The target was a hemin receptor from Azospirillaceae.

Target sequence: MMSPKNIEMVTVSFGRLALSKAKVADDFYNRLFEIDPSLRKLFKSDMKAQGEKLMMTMSIAVSNLKNPNAIRNTVVNLGKRHVTYGVTKKDYQTVAQALLFAIEKNLGDAFTPEIKTAWVEMYTVVAGMMQEAA

Starting nanobody sequence: QVQLVESGGGVVQPGRSLRLSCAASGFTSGFYMMGWYRQAPGKQRELVASIYDIVNYTNYADSVKGRFTISRDNSKNTMYLQMNSLKPEDTAVYYCAKAPSAYSGDPLYWGQGTQVTVSS

A model of the two together, with the target as the first chain:
């Protein structure tokens, strides 16, 4: 599904995002709760700890885009927990909007239409694996 | 099983419009990428437009930007390609395609195609 070109674009742009992990995570969560305040109930712990977990999860996913089977069980199990918490297809779409916002904000002029397409494709693959659990 | 059925092709004069439809059935739940491809005689199949359901995002080949619009009606599981200002160069068999939702390494699902001919 993901082309080698799109995998490389995600990998390189994530390397830049990783230089400002805390800001990326803050921008993501602030936007997420702006779009849908009801999602705040899904995040009970320290938001700094949640941001670190988000960025580590993204790092693992990006590092394994050439071998998606390496992370399939982890991603499917995460999807199963999301079903248990009542996470819906619309919630995944809200997450995608917040994620793309945070990426755009933190890449600035480097956020080209080609980079956007690559990230949309990446998140579609990951969200699709999570939905297998449903 | 997933089935994709294209319709709406035909013979039209240059400058006119056509709307193609792709009815999808046998789908599973999940997110997917869908698109329109075309193949002209003697040429390789090329991507024309794609649409992603995780966000409201569409992508187009340079040759059709500003003239073609991809859209989808989720309630009918139908994808559309509105083709305006048609040129003889748009003559091709048009195929709808869907990426599998579960694994990125699987081949695309393809429809059987619908012929579009733009000629005077």
């Amino acid at each position: 599904m993901m082309s080698p070109k799109n995998i490389e674009m995600v990998t390189v742009s994530f390397g830049r995002l990783a230089l400002s992990k805390a800001k990326v995570a803050d921008d993501f969560y602030n936007r997420l709760f702006e779009i849908d305040p009801s999602l705040r109930k899904l995040f009970k712990s320290d938001m700094k700890a949640q941001g670190e977990k988000l960025m580590m999860t993204m790092s693992i996913a990006v590092s394994n885009l050439k071998n998606p089977n390496a992370i399939r069980n982890t991603v499917v199990n995460l999807g199963k927990r999301h079903v248990t918490y009542g996470v819906t297809k619309k919630d995944y779409q809200t997450v995608a909007q917040a994620l793309l916002f945070a990426i755009e904000k933190n890449l600035g002029d480097a956020f080209t239409p080609e980079i956007k397409t690559a990230w949309v494709e990446m998140y579609t693959v990951v969200a699709g694996m999570m939905q297998e659990a449903a | 099983q997933v089935q994709l059925v294209e319709s709406g092709g035909g013979v039209v004069q240059p400058g006119r419009s056509l709307r193609l439809s792709c009815a999808a059935s046998g789908f599973t739940s999940g997110f997917y990428m869908m698109g329109w491809y075309r193949q002209a005689p003697g040429k390789q199949r090329e991507l024309v437009a794609s649409i992603y359901d995780i966000v409201n995002y569409t992508n187009y080949a340079d040759s059709v930007k500003g003239r073609f619009t991809i859209s989808r009606d989720n309630s009918k599981n139908t994808m559309y390609l509105q083709m305006n200002s048609l040129k003889p160069e748009d003559t091709a068999v048009y195929y709808c395609a869907k990426a599998p939702s579960a694994y990125s390494g699987d081949p695309l699902y393809w429809g059987q195609g619908t012929q579009v001919t733009v000629s005077s």

Every structure described here, and every gain, loss or tie, was estimated by computation rather than measured.

## Design 1

I54F + A102H ranked far worse than the starting nanobody, which remained the current lead. In the binder's CDR2, I54 had rested against target Y92, Q93, A96 and Y123, while A102 in CDR3 had only grazed the target. The variant could not be placed with confidence. Either larger ring may have crowded the interface, but their effects could not be separated.

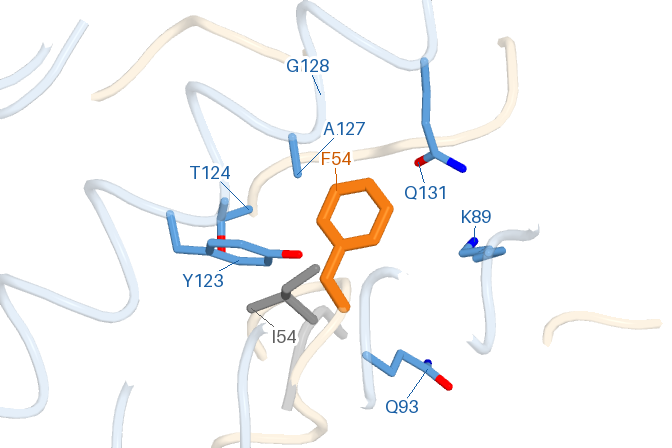
I54F, with the old side chain in gray, the new one in orange and target residues, including Q93, Y123 and T124, in blue. Throughout, dashed lines are the polar contacts of just the one model drawn; the text counts only contacts that most of the models share.

## Design 2

Y32A + A102G made predicted binding stronger and became the current lead. Binder position 32, in CDR1, only brushed target T124 before and after. G102 traded alanine's faint contacts with target R72, M129 and E132 for a backbone hydrogen bond to R72, perhaps because glycine let the loop bend or approach more freely. The gain came despite the loss of a salt bridge between binder D53 and target K89.

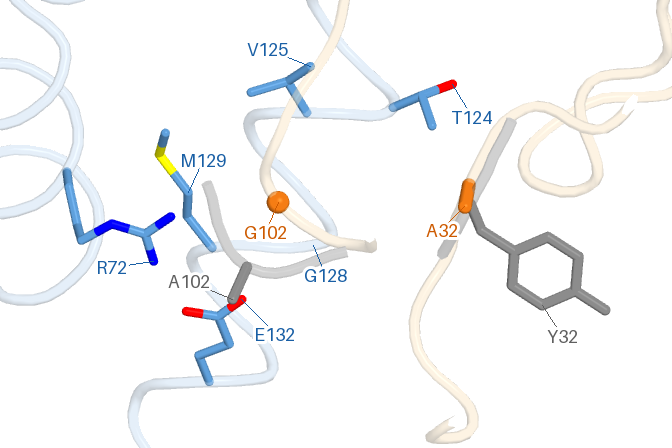
Y32A + A102G, shown with target R72, T124, M129 and E132.

## Design 3

With F31W + A32H, the modelled interaction got much weaker. In CDR1, tryptophan reached the same target residues as phenylalanine (K89, Y92, Q93, A127 and Q131) but lost the backbone hydrogen bond to Q131. Binder H32 found no stable partner, and binder I54 came away from target Y92 and T124. The larger side chains may have disturbed the fit of the neighboring CDR2.

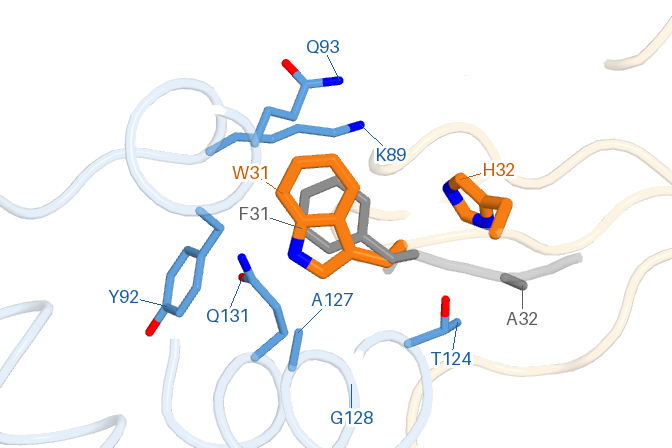
F31W + A32H beside target K89, Y92, T124 and Q131.

## Design 4

Y103G ranked about the same as the current lead and was not kept. The CDR3 tyrosine had only skimmed target M1, R72 and V125, and glycine's contacts were similarly faint. Nearby, binder S104 shifted from target M2 and V125 to M1. The ring seemed to contribute little in this background.

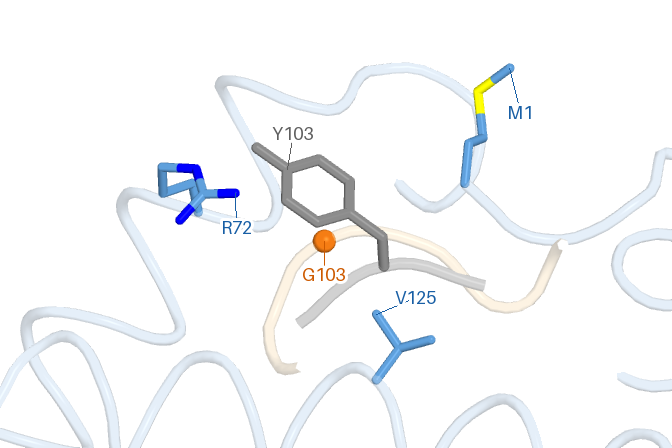
Y103G with target M1, R72 and V125.

## Design 5

F31V + G102A was far less likely to bind, by the model, and gave no reliable complex. Binder F31 had spread across the target from K89 and Y92 to A127 and Q131, a patch that valine was probably too short to fill. The hydrogen bond from binder G102 to target R72 may also have suffered, so neither substitution could take the blame alone.

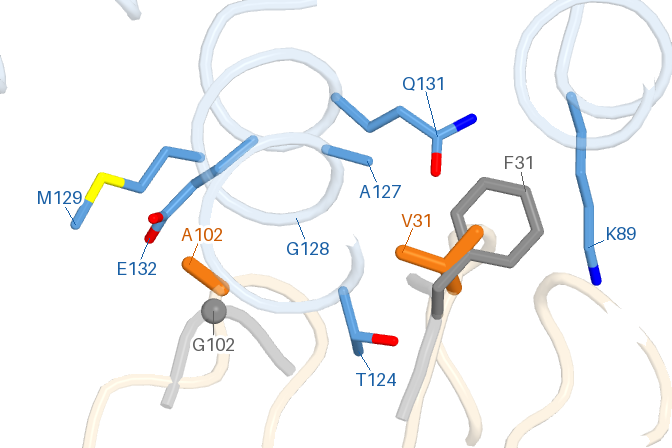
F31V + G102A, with target K89, A127, Q131 and E132 among the residues drawn.

## Design 6

Predicted binding was much weaker with F31M + M33V. Binder M31 still lay against target K89, A127 and Q131, but lost Y92, Q93 and the backbone hydrogen bond to Q131. Also in CDR1, V33 gave up methionine's light touch on target T124, and binder I54 lost that partner too. A flexible chain may have replaced the flat ring poorly, though M33V could have contributed.

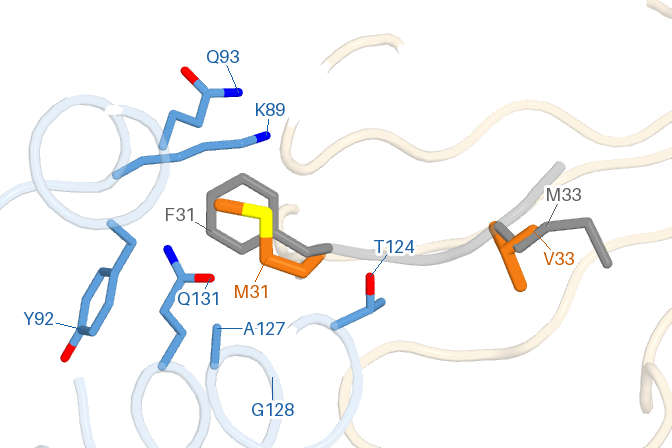
F31M + M33V near target Y92, Q93, T124 and Q131.

## Design 7

F31Y alone was predicted to impair binding. The tyrosine added a hydrogen bond to the backbone of target K89 and kept the one to Q131, but no longer pressed against Y92 or A127. Accommodating the hydroxyl apparently shifted the ring, and the new polar bond did not seem to repay the lost nonpolar contact.

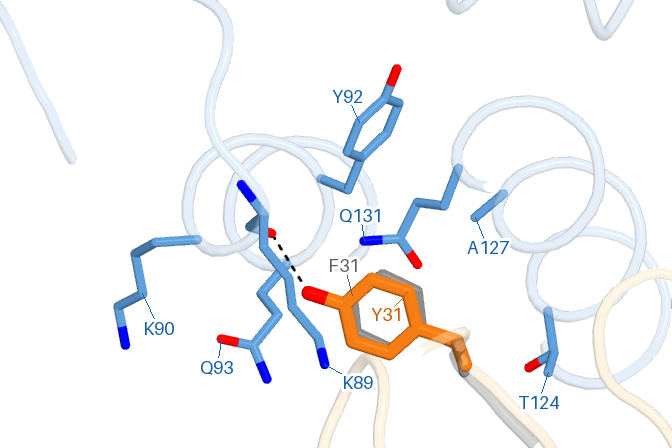
F31Y among target K89, Y92, A127 and Q131.

## Design 8

The reversion G102A ranked worse than the current lead. The backbone at this CDR3 position bonded to target M1 instead of R72, and binder S104 lost its hold on target M2 and V125. Because this substitution stood alone, it supported glycine as a contributor to the gain in design 2, plausibly through the R72 bond.

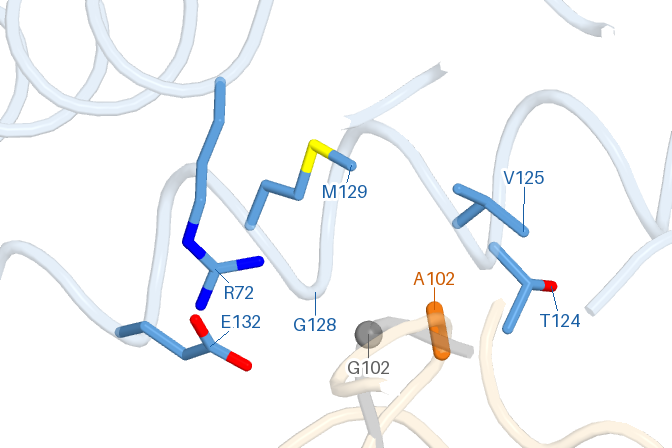
G102A, shown with target R72, V125, M129 and E132.

## Design 9

F31Y + S101G weakened the modelled interaction. Binder Y31 again bonded to the backbone of target K89 and lost A127, this time keeping Y92 but dropping the hydrogen bond to Q131. Position 101 in CDR3 had only marginal contacts with either residue. The result resembled that of F31Y alone, with no sign of rescue by glycine.

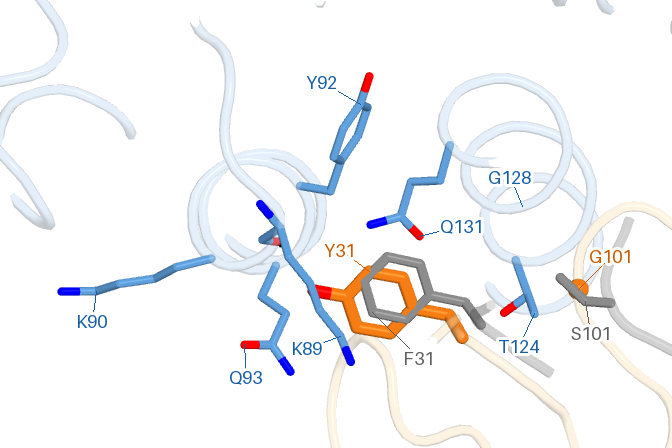
F31Y + S101G beside target K89, Y92, G128 and Q131.

## Design 10

S29A + Y52E ranked far worse, and its placement on the target was uncertain. In the current lead, the backbone of binder S29 bonded to target K89, which alanine could in principle also do. Y52 in CDR2 covered target V120, E121 and T124. Replacing that ring with a negative charge near E121 seemed the likelier problem, although it was not tested alone.

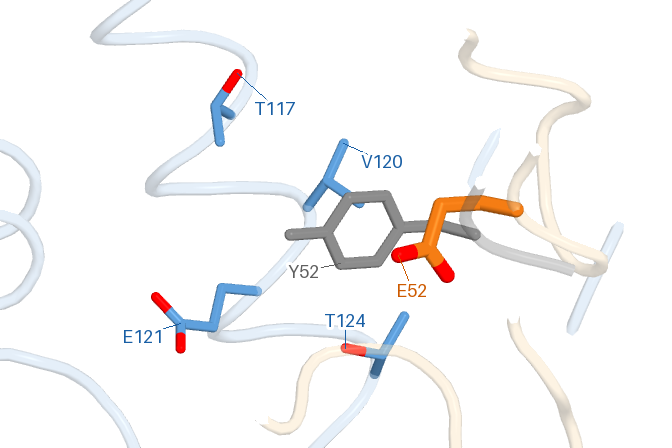
Y52E with target T117, V120, E121 and T124.

## Design 11

V55L was predicted to improve binding and was carried forward into the current lead, alongside Y32A + A102G. In CDR2, valine had contacted target A96, L100 and V120. Leucine lay against A96 and Q97 and added a backbone hydrogen bond to Q93. Binder F31 exchanged target Q93 for G128, and binder N59 reached target T117, while binder I54 lost target Y92. The longer nonpolar chain appeared to reseat the loop favorably along the helix.

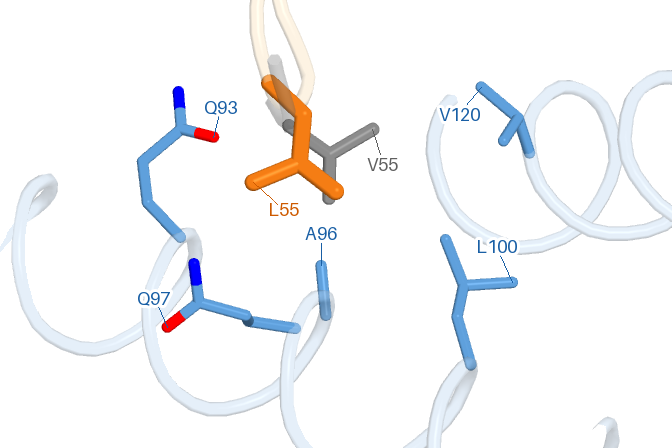
V55L near target Q93, A96, Q97, L100 and V120.

## Design 12

By the model, Y52W + I54N made the nanobody much less likely to bind. Binder Y52 and I54 had together covered target V120, E121, Y123 and T124, and no trustworthy arrangement emerged for their replacements. Tryptophan may have been too bulky, or asparagine too polar for the site that isoleucine had occupied.

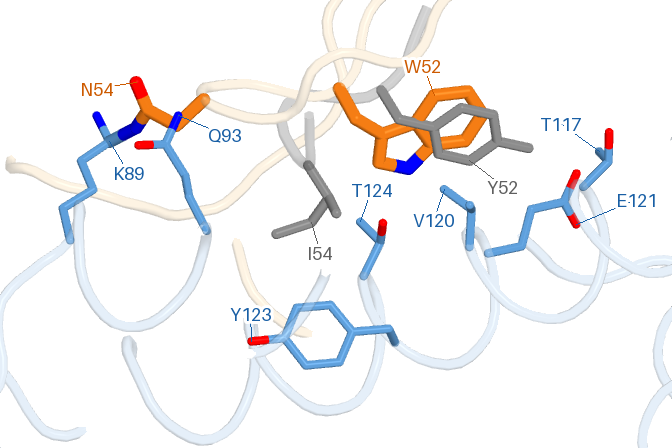
Y52W + I54N, shown with target V120, E121, Y123 and T124.

## Design 13

G30Y + G105L gave weaker predicted binding. Both glycines had made only glancing contact. In CDR1, Y30 now leaned on target K89 and Q131, with a backbone hydrogen bond to the latter, and L105 in CDR3 met target E121, T124 and V125. Binder F31 lost target G128 and binder N59 lost target T117, but with so much gained, the contacts did not readily explain the decline.

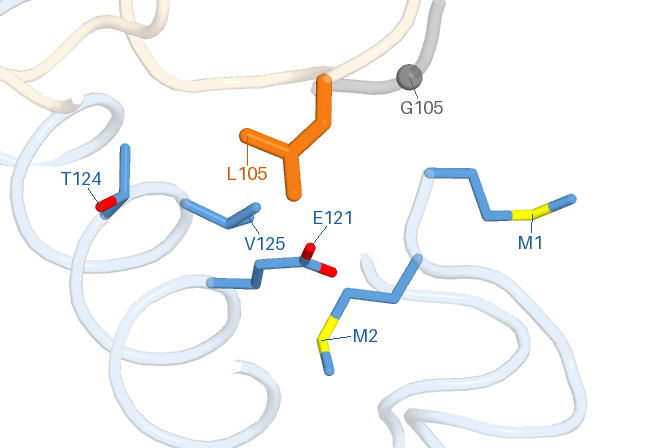
G105L with target M1, E121, T124 and V125, the old binder laid onto the new pose.

## Design 14

The modelled interaction got weaker with D53F + G105N. In CDR2, D53 had made a backbone hydrogen bond to target Q93, whereas F53 only grazed it, and binder L55 lost its bond to the same residue. N105 in CDR3 settled against target M1. Loosening at Q93 was a plausible cause, though the pair did not isolate it.

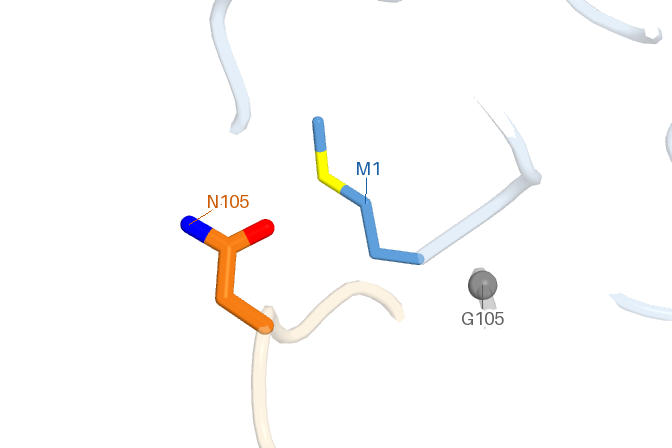
G105N beside target M1, with the old binder superimposed on the new pose.

## Design 15

P100R + L108D ranked better and became the current lead. Neither CDR3 position touched the target consistently before or after, so the contacts offered no explanation. Swapping proline and leucine for opposite charges might have changed the loop's preferred shape, but that remained a guess, as did each substitution's share.

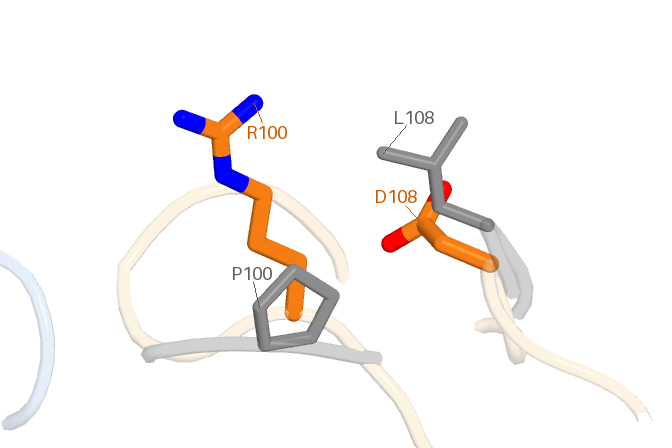
P100R + L108D, with no target residue close enough to be drawn.

## Design 16

F31K was predicted to impair binding severely. Lysine still reached target Y92, A127, G128 and Q131 but lost K89. New hydrogen bonds from binder S101 and G105, to target E132 and M1 respectively, did not compensate. The likely costs were losing the ring's broad nonpolar face and bringing a positive charge near the target's own lysine.

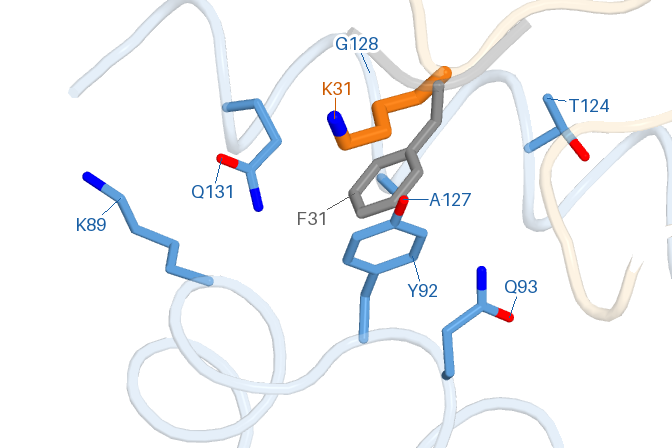
F31K among target K89, Y92, A127, G128 and Q131.

## Design 17

S29V + D53E left predicted binding far weaker. In CDR1, valine lost the hydrogen bond that serine had made to target K89. Binder E53 formed a salt bridge with that lysine and kept its backbone bond to target Q93. However, binder L55 lost its bond to Q93, and binder F31 and I54 parted from target G128 and T124 respectively. These scattered losses apparently outweighed the new charge pair.

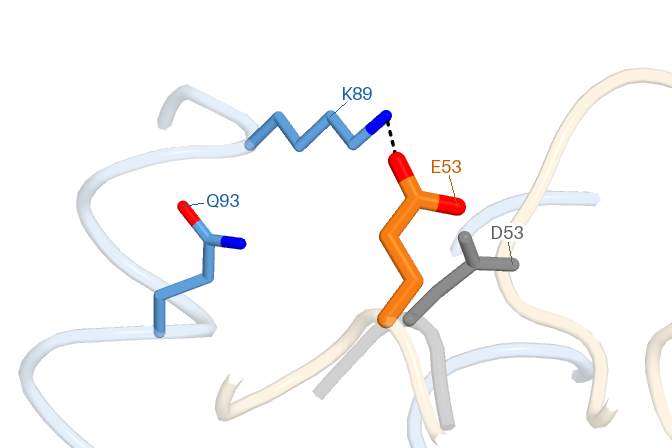
D53E with target K89 and Q93.

## The final design

Design 15 was the best overall, carrying Y32A + V55L + P100R + A102G + L108D. It ranked far better than the starting nanobody, and its interface was predicted with confidence.

Final sequence: QVQLVESGGGVVQPGRSLRLSCAASGFTSGFAMMGWYRQAPGKQRELVASIYDILNYTNYADSVKGRFTISRDNSKNTMYLQMNSLKPEDTAVYYCAKARSGYSGDPDYWGQGTQVTVSS

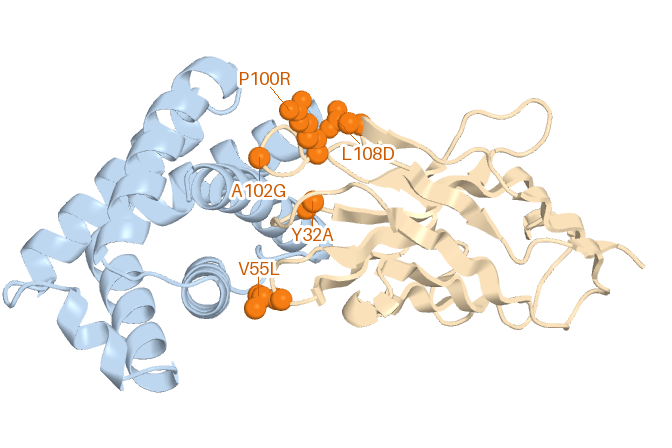
The whole final complex, with the target in pale blue, the binder in pale orange and side chains that differ from the start as orange spheres.

## What the predictions favored

In CDR1, the predictions favored phenylalanine at binder position 31, lying against target K89, Y92, A127, G128 and Q131. Tyrosine and lysine each ranked worse alone, as did tryptophan, valine and methionine in pairs, suggesting a need for a nonpolar ring of just this size. Beside it, the small polar S29 hydrogen-bonded to target K89.

CDR2 supplied a broad surface against the target's helices. Binder Y52 and I54 presented an aromatic ring and a branched nonpolar chain to the target stretch from V120 to T124, and every pair that altered either ranked far worse. Leucine was preferred to valine at binder position 55, against target A96 and Q97, with the backbones of binder D53 and L55 both holding target Q93. Binder Y57 and N59 extended the interface around target T117, but were never varied.

In CDR3, glycine was favored over alanine at position 102, where the backbone bonded to target R72. Binder Y103 and S104 met target M1, although the tyrosine ring had seemed dispensable earlier. Binder R100 and D108 were favored together without steady contact.

The changes to avoid, by these predictions, were replacing binder F31 and, more tentatively, adding bulk or polarity at binder positions 52 and 54 or disturbing the bonds to target Q93. An extra hydrogen bond, salt bridge or large side chain did not ensure stronger predicted binding when the existing fit suffered.